# Reading the interface of a plastocyanin minibinder

The starting design was a helical minibinder of 88 residues, modelled with its third and fourth helices against loops of plastocyanin from Haloarculaceae.

Target sequence: MYDRRALLRTAGAVVAGSAGLAGCGSDGGDGSDGAAPTETEPDAATPAPVTVDMTDGLKFDPATVTVERGTTVVWETVGSVAHSVTAYADAIPEDAEYFASGDFDGESAARSGYPDGSVGPDETFAHTFAVAGEYEYFCVPHESGMKGAVVVE

Starting design: SHLSPKEVIAILEVELRKVVRKMRKQGDTEGIRLVEEIFRKLKEAGGNLDPKIVLEYMDKATNPDANKFLQKVMVFASRRKKELAAQQ

Predicted structure:
């Protein structure tokens, strides 16, 4: 409920912009009651997010995504089976931030902590990729067949 | 509420029967074998089944209903391991 907001909520205020017609608004007085105020987060400087589905087929879909630096990748469990997102510690760029659902600091912790870090139906995990390179990751309970990659350019 | 290991096993047995019935309608004999085998192991271990064994079964179970049942077993097995370690 509190996960996806800003983008749609700002647009959703259009629906509720009911009363602004009272004319006086054109002077700038009424324009301030919208969500306001704070800048819309930057469209020009921040790449659009990329979604990877985690499926009942026990797969990341797409299995590989190519993104530019600064892109947020969002994993969503779209079926009924829970999954996890866990980077291979030896298969990410040397200076890159480690990532795992459940916010584990390393691969061994993510493996031993499962089912902590499980991403259930309609839940999401997100990570923003700042360092160029290739990142390989897997699902802890489904490792033999559920692997993916993010290529950051 | 707090359930004893015996009570959790009884609840899991009821869930097992439901998932087996569903997979039988789907014709998935492999999924049935996997969930029945893990549940037998769980009972034989008195609820103290090694979570690593449950992960192996989750990795093999391609049927979504079987995998969901195994996730419940995984949660229970992991909790039991933590509880037993805290008593040591």
């Amino acid at each position: 409920m509190y996960d996806r907001r800003a983008l749609l909520r700002t647009a959703g205020a259009v629906v509720a912009g009911s009363a602004g017609l009272a004319g006086c608004g054109s002077d700038g007085g009424d324009g301030s009651d919208g969500a306001a105020p704070t800048e819309t987060e930057p469209d020009a400087a921040t790449p659009a997010p990329v979604t990877v589905d985690m499926t009942d087929g026990l797969k990341f879909d797409p299995a590989t995504v190519t993104v530019e630096r600064g892109t947020t990748v969002v994993w969503e469990t779209v079926g009924s089976v829970a999954h996890s997102v866990t980077a291979y510690a030896d298969a990410i760029p040397e200076d890159a931030e480690y990532f795992a659902s459940g916010d584990f600091d390393g691969e061994s912790a993510a493996r031993s902590g499962y089912p902590d870090g499980s991403v259930g139906p309609d839940e999401t995990f997100a990570h923003t990729f700042a360092v160029a390179g290739e990142y390989e990751y897997f699902c802890v309970p489904h490792e033999s067949g559920m692997k993916g990659a993010v290529v950051v350019e | 509420s707090h359930l004893s290991p015996k009570e959790v096993i009884a609840i899991l047995e009821v869930e097992l029967r439901k998932v087996v019935r569903k997979m039988r309608k789907q014709g998935d004999t492999e999924g049935i074998r996997l969930v029945e085998e893990i549940f037998r192991k769980l009972k034989e271990a008195g609820g103290n089944l090694d979570p690593k064994i449950v992960l192996e079964y989750m990795d093999k179970a391609t049927n979504p209903d079987a995998n969901k049942f195994l996730q419940k077993v995984m949660v229970f097995a992991s909790r039991r391991k933590k509880e037993l370690a805290a008593q040591q």

All structures, and all judgments of stronger or weaker binding, were computed rather than measured.

On binder helix 3, Leu55, Met58 and Asp59 gathered around target Pro141. On helix 4, Pro64, Asn67 and Lys68 lay across target Asp56, Ser80, Val81 and His142. Farther along, binder Gln71, Met74, Val75 and Ser78 met the target's Tyr114–Pro115 segment, and binder Lys82 formed a salt bridge with target Asp116.

## 1. M58W

Binder Met58, which rested on target Pro141, became tryptophan. The replacement greatly weakened predicted affinity. The binder adopted another pose, with Trp58 against target Arg4 and Leu7, suggesting that the rigid ring did not fit where flexible methionine had.

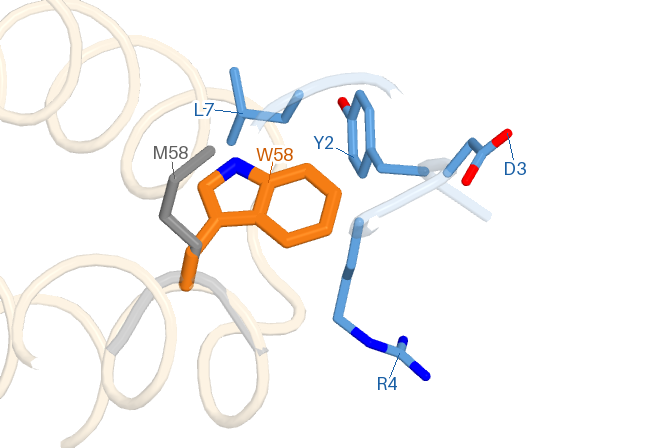
M58W near target Tyr2, Arg4 and Leu7, with the old binder laid onto the new pose (old side chain gray, new orange, target blue). These views use one predicted model apiece and draw its polar contacts as dashes; the text follows the consensus of the predictions, so the two can differ.

## 2. L55A and M58K

Binder Leu55 touched target Tyr114 and shared Pro141 with binder Met58. With alanine and lysine in their places, computed affinity trailed far behind the start. The pose changed, and neither new residue kept a steady target contact. Lost hydrophobic packing was a likely cause, though either replacement could have been responsible.

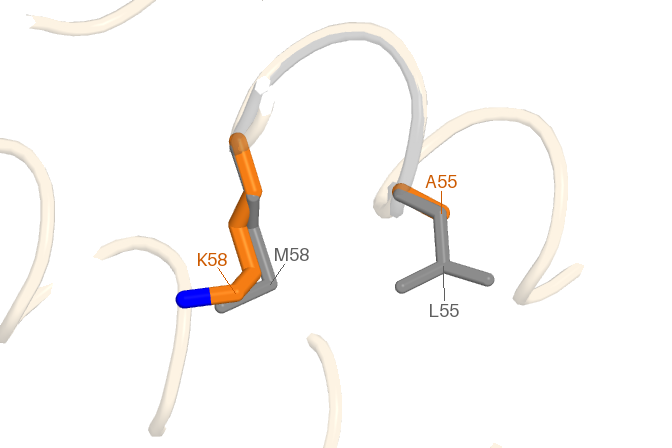
L55A and M58K, with the old binder overlaid on the new pose.

## 3. L55Y and D59T

This candidate put tyrosine at binder Leu55 and threonine at Asp59, which had hydrogen-bonded to target Ser144 and the backbone of Pro141, Glu143 and Ser144. Predicted affinity worsened sharply. The binder could not be placed reliably; perhaps threonine was a poor substitute for a carboxylate, which readily accepts hydrogen bonds from backbone amides.

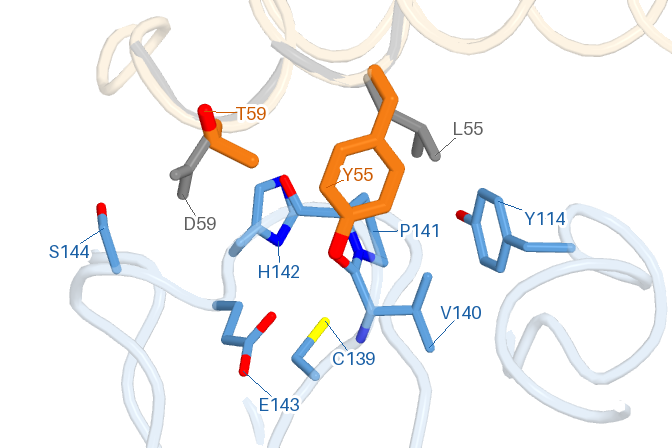
L55Y and D59T laid onto the earlier pose, near target Tyr114, Pro141 and Ser144.

## 4. D59P and A61V

Binder Asp59 became proline, while Ala61, a loop residue grazing target Leu58, became valine. Expected affinity fell far below that of the best design so far, and no dependable pose emerged. Proline lacks the carboxylate and may have distorted helix 3, but its effect was not isolated.

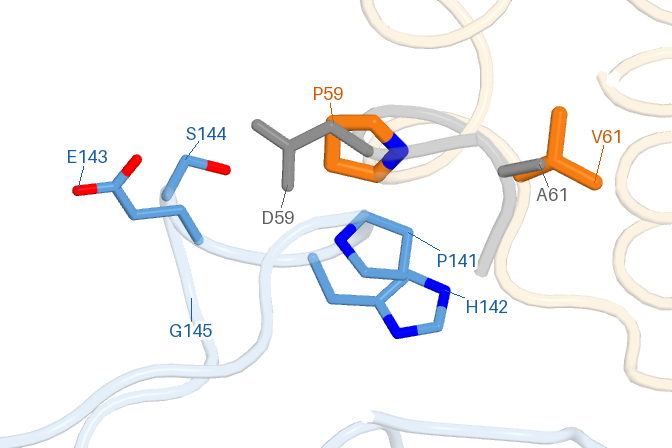
D59P and A61V beside target Pro141 through Gly145.

## 5. P64G and K68E

Glycine replaced binder Pro64, which touched target Asp56, and glutamate replaced Lys68, which lay against target Ser80 and Val81. The pair greatly weakened modelled binding and left the pose uncertain. Glycine may have loosened the helix, or glutamate may have been repelled by this acidic target.

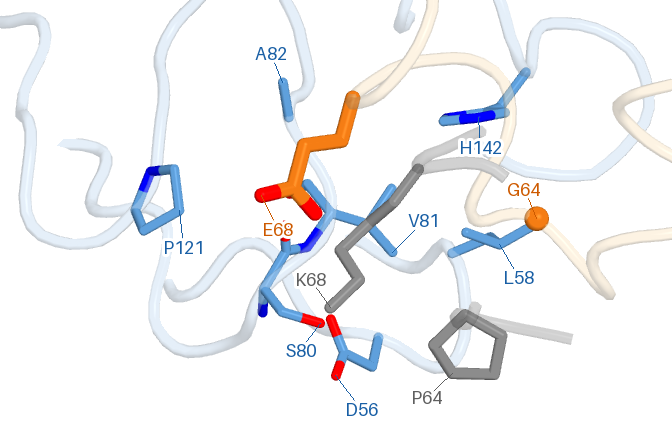
P64G and K68E laid onto the earlier pose, near target Asp56, Ser80 and Val81.

## 6. L55G

Binder Leu55 alone became glycine, losing the side chain that met target Tyr114 and Pro141. Predicted affinity fell far short of the start. The binder sat differently, with Gly55 making no lasting target contact. Leucine probably supplied both nonpolar packing and helix stability.

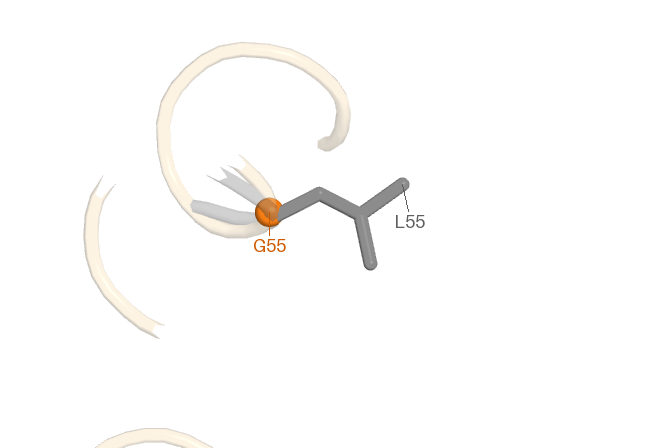
L55G, with the old binder overlaid on the new pose.

## 7. F69W

Binder Phe69, on helix 4 without a steady target contact, became tryptophan. Computed affinity improved, and F69W was carried forward. Trp69 had no steady contact either, but binder Thr62 now rested on target Leu58. The larger ring may have acted indirectly, by adjusting the binder's own packing.

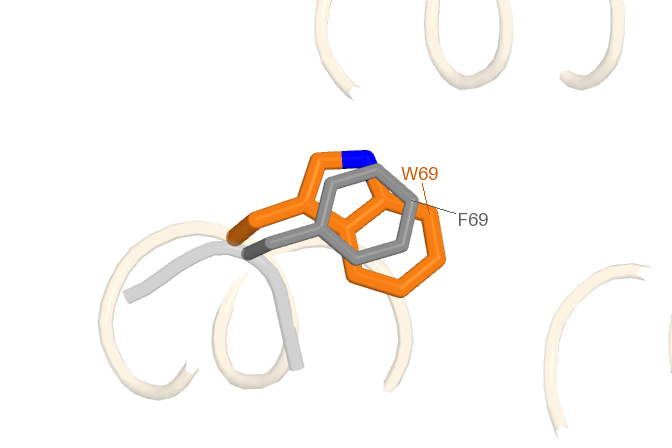
F69W, with the old binder overlaid on the new pose.

## 8. D59A and A61L

Alanine replaced binder Asp59 against the target's Pro141–Ser144 loop, and leucine replaced binder Ala61 near target Leu58. Relative to the F69W design, predicted affinity was much lower, with no trustworthy pose. Every candidate lacking Asp59 had fared this way, implicating its hydrogen bonds, although each carried a second replacement.

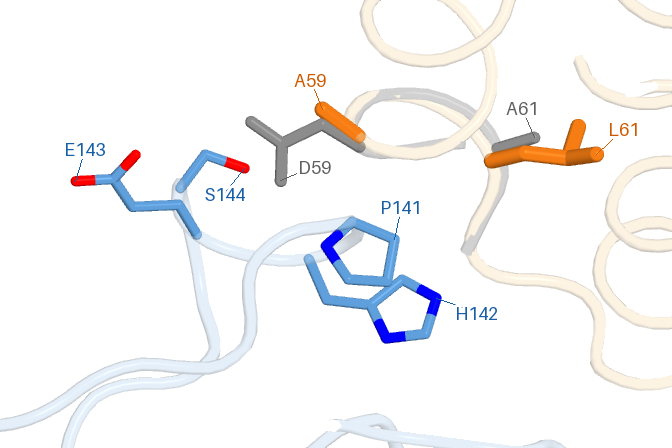
D59A and A61L beside target Pro141 through Ser144.

## 9. N67D

Binder Asn67, which touched target Val81 and hydrogen-bonded to His142, became aspartate. This weakened predicted affinity. Asp67 kept those contacts and binder Lys68 gained a hydrogen bond to target Ser80, but binder Asp59 lost its packing against target His142. A negative charge may have been costly in this partly nonpolar spot.

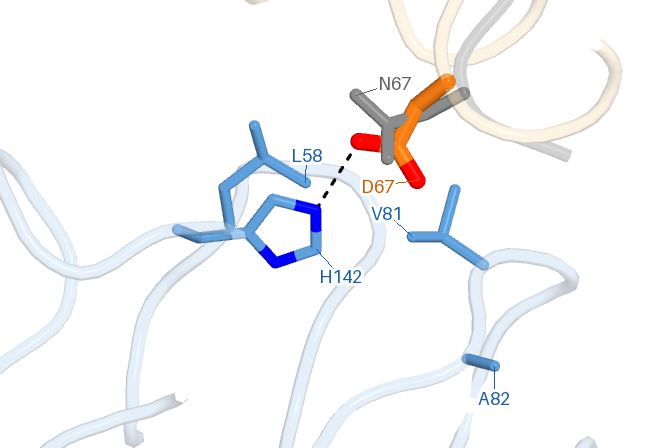
N67D among target Leu58, Val81, Ala82 and His142.

## 10. P64N and Q71Y

Binder Pro64, beside target Asp56, became asparagine. Binder Gln71, which touched target Ala82 and hydrogen-bonded to Tyr114, became tyrosine. Modelled affinity trailed the best design so far by a wide margin. Without a reliable pose, the contacts could not explain why.

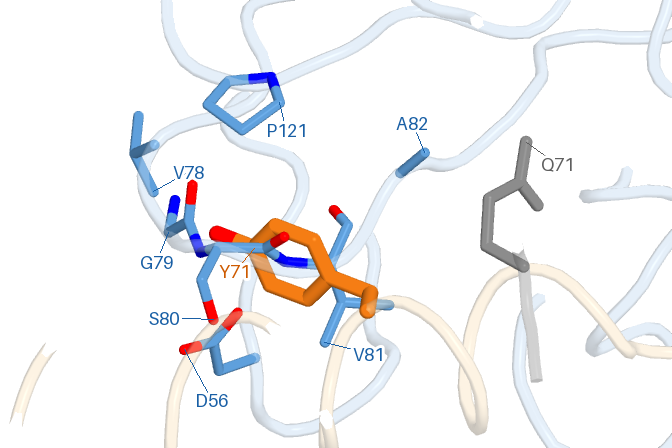
Q71Y laid onto the earlier pose, near target Ser80, Val81 and Ala82.

## 11. N67Q

Binder Asn67, against target Val81 and His142, was lengthened to glutamine. Predicted affinity was roughly maintained, and the replacement was not kept. Gln67 preserved those contacts and reached target Leu58, which binder Thr62 released. Together with N67D, this suggested that a neutral amide mattered more than its length.

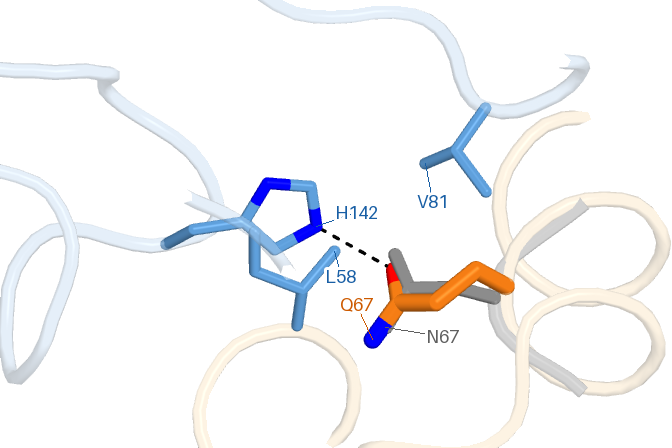
N67Q with target Leu58, Val81 and His142.

## 12. R80W

Binder Arg80, late in helix 4, met target Tyr2 through packing and a backbone hydrogen bond. With tryptophan there, expected affinity was lowered. Trp80 had no stable partner on the target, so losing the Tyr2 contact may account for the decline.

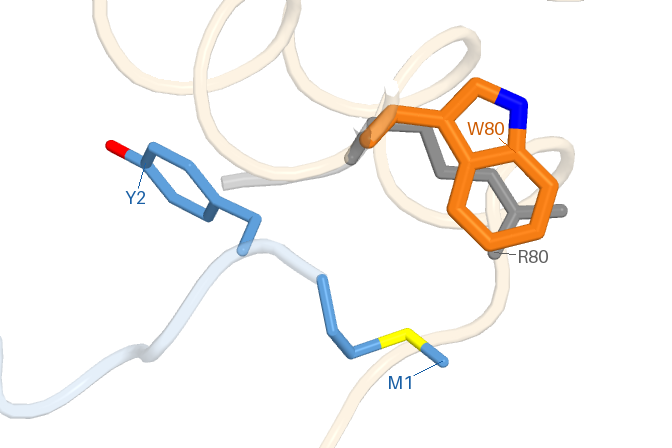
R80W near target Met1 and Tyr2.

## 13. S78D and R79Y

Binder Ser78, on target Pro115, became aspartate, and binder Arg79, on target Tyr2, became tyrosine. Together they weakened computed affinity. Yet Asp78 still touched Pro115, and Tyr79 kept Tyr2 while adding packing and a hydrogen bond to target Met1. Repulsion between the new aspartate and target Asp116 was one untested possibility.

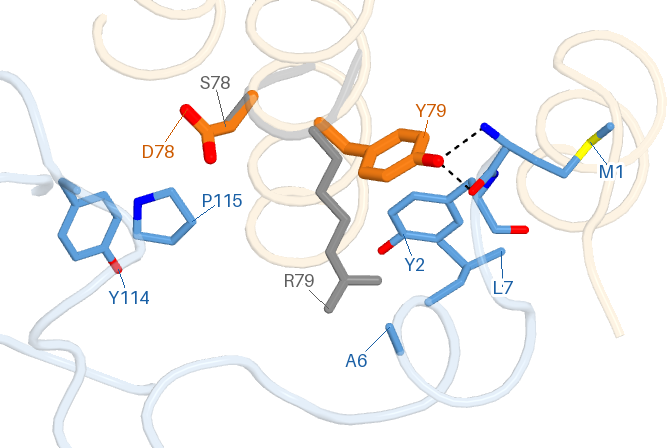
S78D and R79Y with target Met1, Tyr2, Tyr114 and Pro115.

## 14. K52E and Q71H

Binder Lys52, on helix 3 with no steady target contact, became glutamate, while Gln71, against target Ala82 and Tyr114, became histidine. Predicted affinity exceeded that of the best design so far, and both replacements joined F69W. Glu52 gained no steady contact and His71 retained only Ala82, so the contacts did not explain the gain.

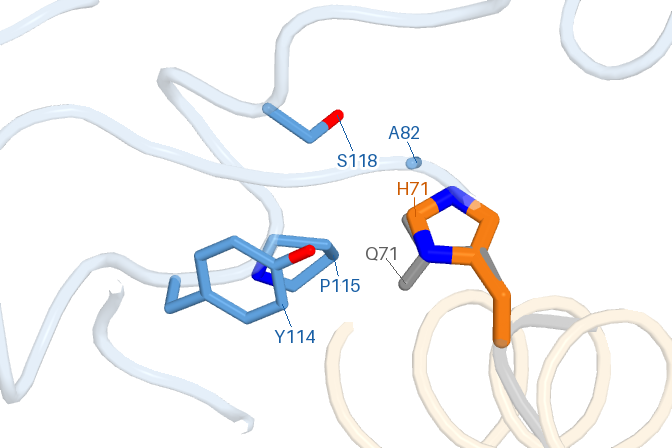
Q71H near target Ala82, Tyr114, Pro115 and Ser118.

## 15. P64R and K68H

Arginine replaced binder Pro64 at target Asp56, and histidine replaced Lys68, which by then only brushed target Ser80. Modelled affinity worsened, even though Arg64 formed a salt bridge with Asp56 and His68 hydrogen-bonded to the Ser80 backbone. Losing proline's rigidity or lysine's charge may have outweighed these bonds.

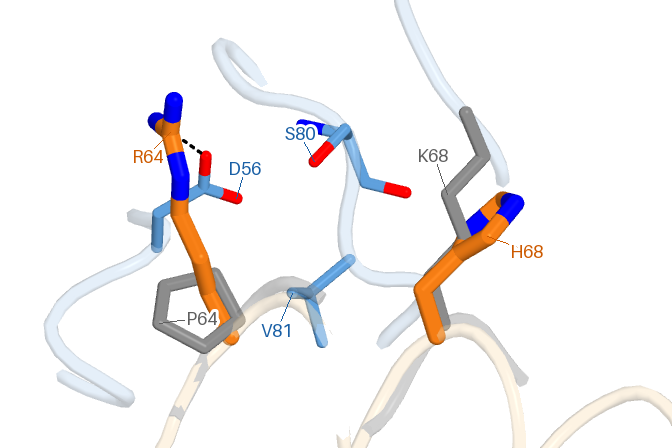
P64R and K68H with target Asp56, Ser80 and Val81.

## 16. M74F and R79K

Binder Met74, against target Tyr114 and Pro115, became phenylalanine, and binder Arg79, no longer in steady contact, became lysine. Relative to the best design so far, predicted affinity was greatly lowered. Phe74 kept methionine's partners, and binder His71 gained a hydrogen bond to Tyr114. However, binder Leu55 lost target Tyr114 and Val140, and binder Thr62 lost target Leu58. The stiff ring may have disturbed packing elsewhere.

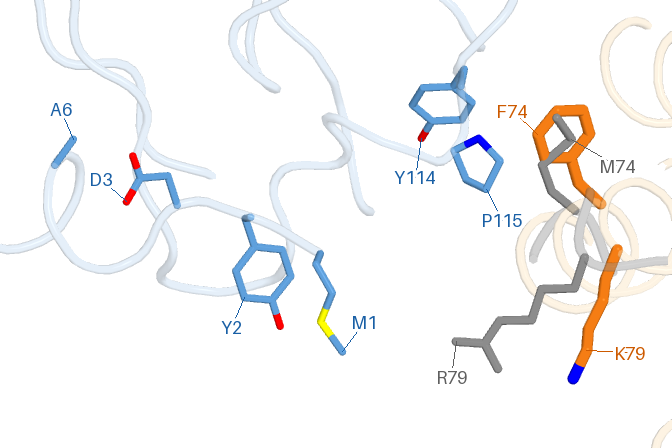
M74F and R79K near target Tyr2, Tyr114 and Pro115.

## 17. I11L and K68R

Binder Ile11, on helix 1 outside the interface, became leucine, and Lys68, grazing target Ser80, became arginine. The pair improved predicted affinity and was kept. Leu11 made no steady contact, whereas Arg68 hydrogen-bonded to target Ser80 and lay against it and Val81. Arginine's reach plausibly helped, although neither replacement was tried alone.

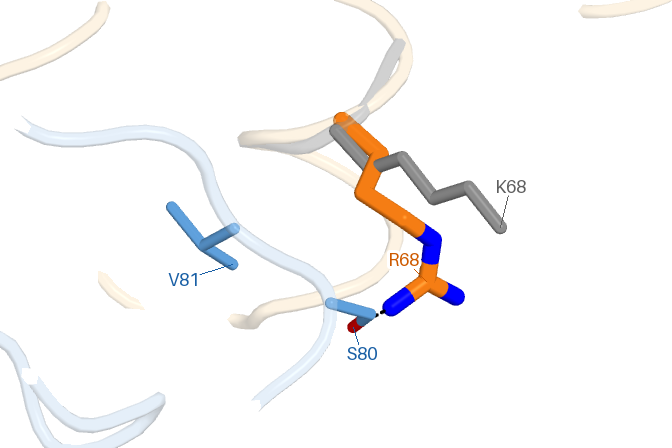
K68R with target Ser80 and Val81.

## What the predictions favor

The best design overall carried I11L, K52E, K68R, F69W and Q71H. It was predicted to bind far better than the start, through a confidently modelled interface.

Final design: SHLSPKEVIALLEVELRKVVRKMRKQGDTEGIRLVEEIFRKLKEAGGNLDPEIVLEYMDKATNPDANRWLHKVMVFASRRKKELAAQQ

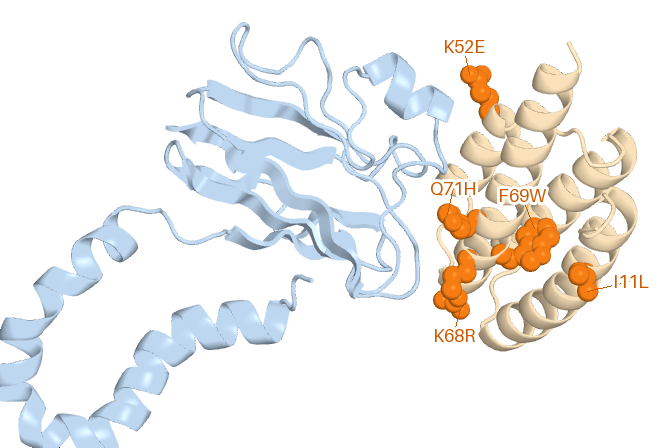
The final complex, with the target pale blue, the binder pale orange and the replaced side chains as orange spheres.

On binder helix 3, the predictions favor nonpolar, nonaromatic Leu55 and Met58 around target Pro141, and a carboxylate at position 59 for the target's Ser144 loop. Binder Thr62 extends this surface to target Leu58.

On binder helix 4, they favor Pro64 beside target Asp56, a neutral amide at 67 for target His142, and probably a long cationic side chain at 68 for target Ser80 and Val81. Flexible Met74 covers target Tyr114 and Pro115, with small Val75 and Ser78 alongside, while binder Lys82 pairs with target Asp116. Binder Trp69 is favored without direct contact, and Glu52 and His71 are supported only as a pair.

The clearest things to avoid in the binder are glycine at 55, tryptophan at 58 or 80, and aspartate at 67. Paired replacements also argue against giving up Asp59, Pro64 or Met74, and against acids at 68 or 78. Overall, the predictions favor preserving the packing around target Pro141 and Tyr114, since added hydrogen bonds or salt bridges elsewhere did not reliably help.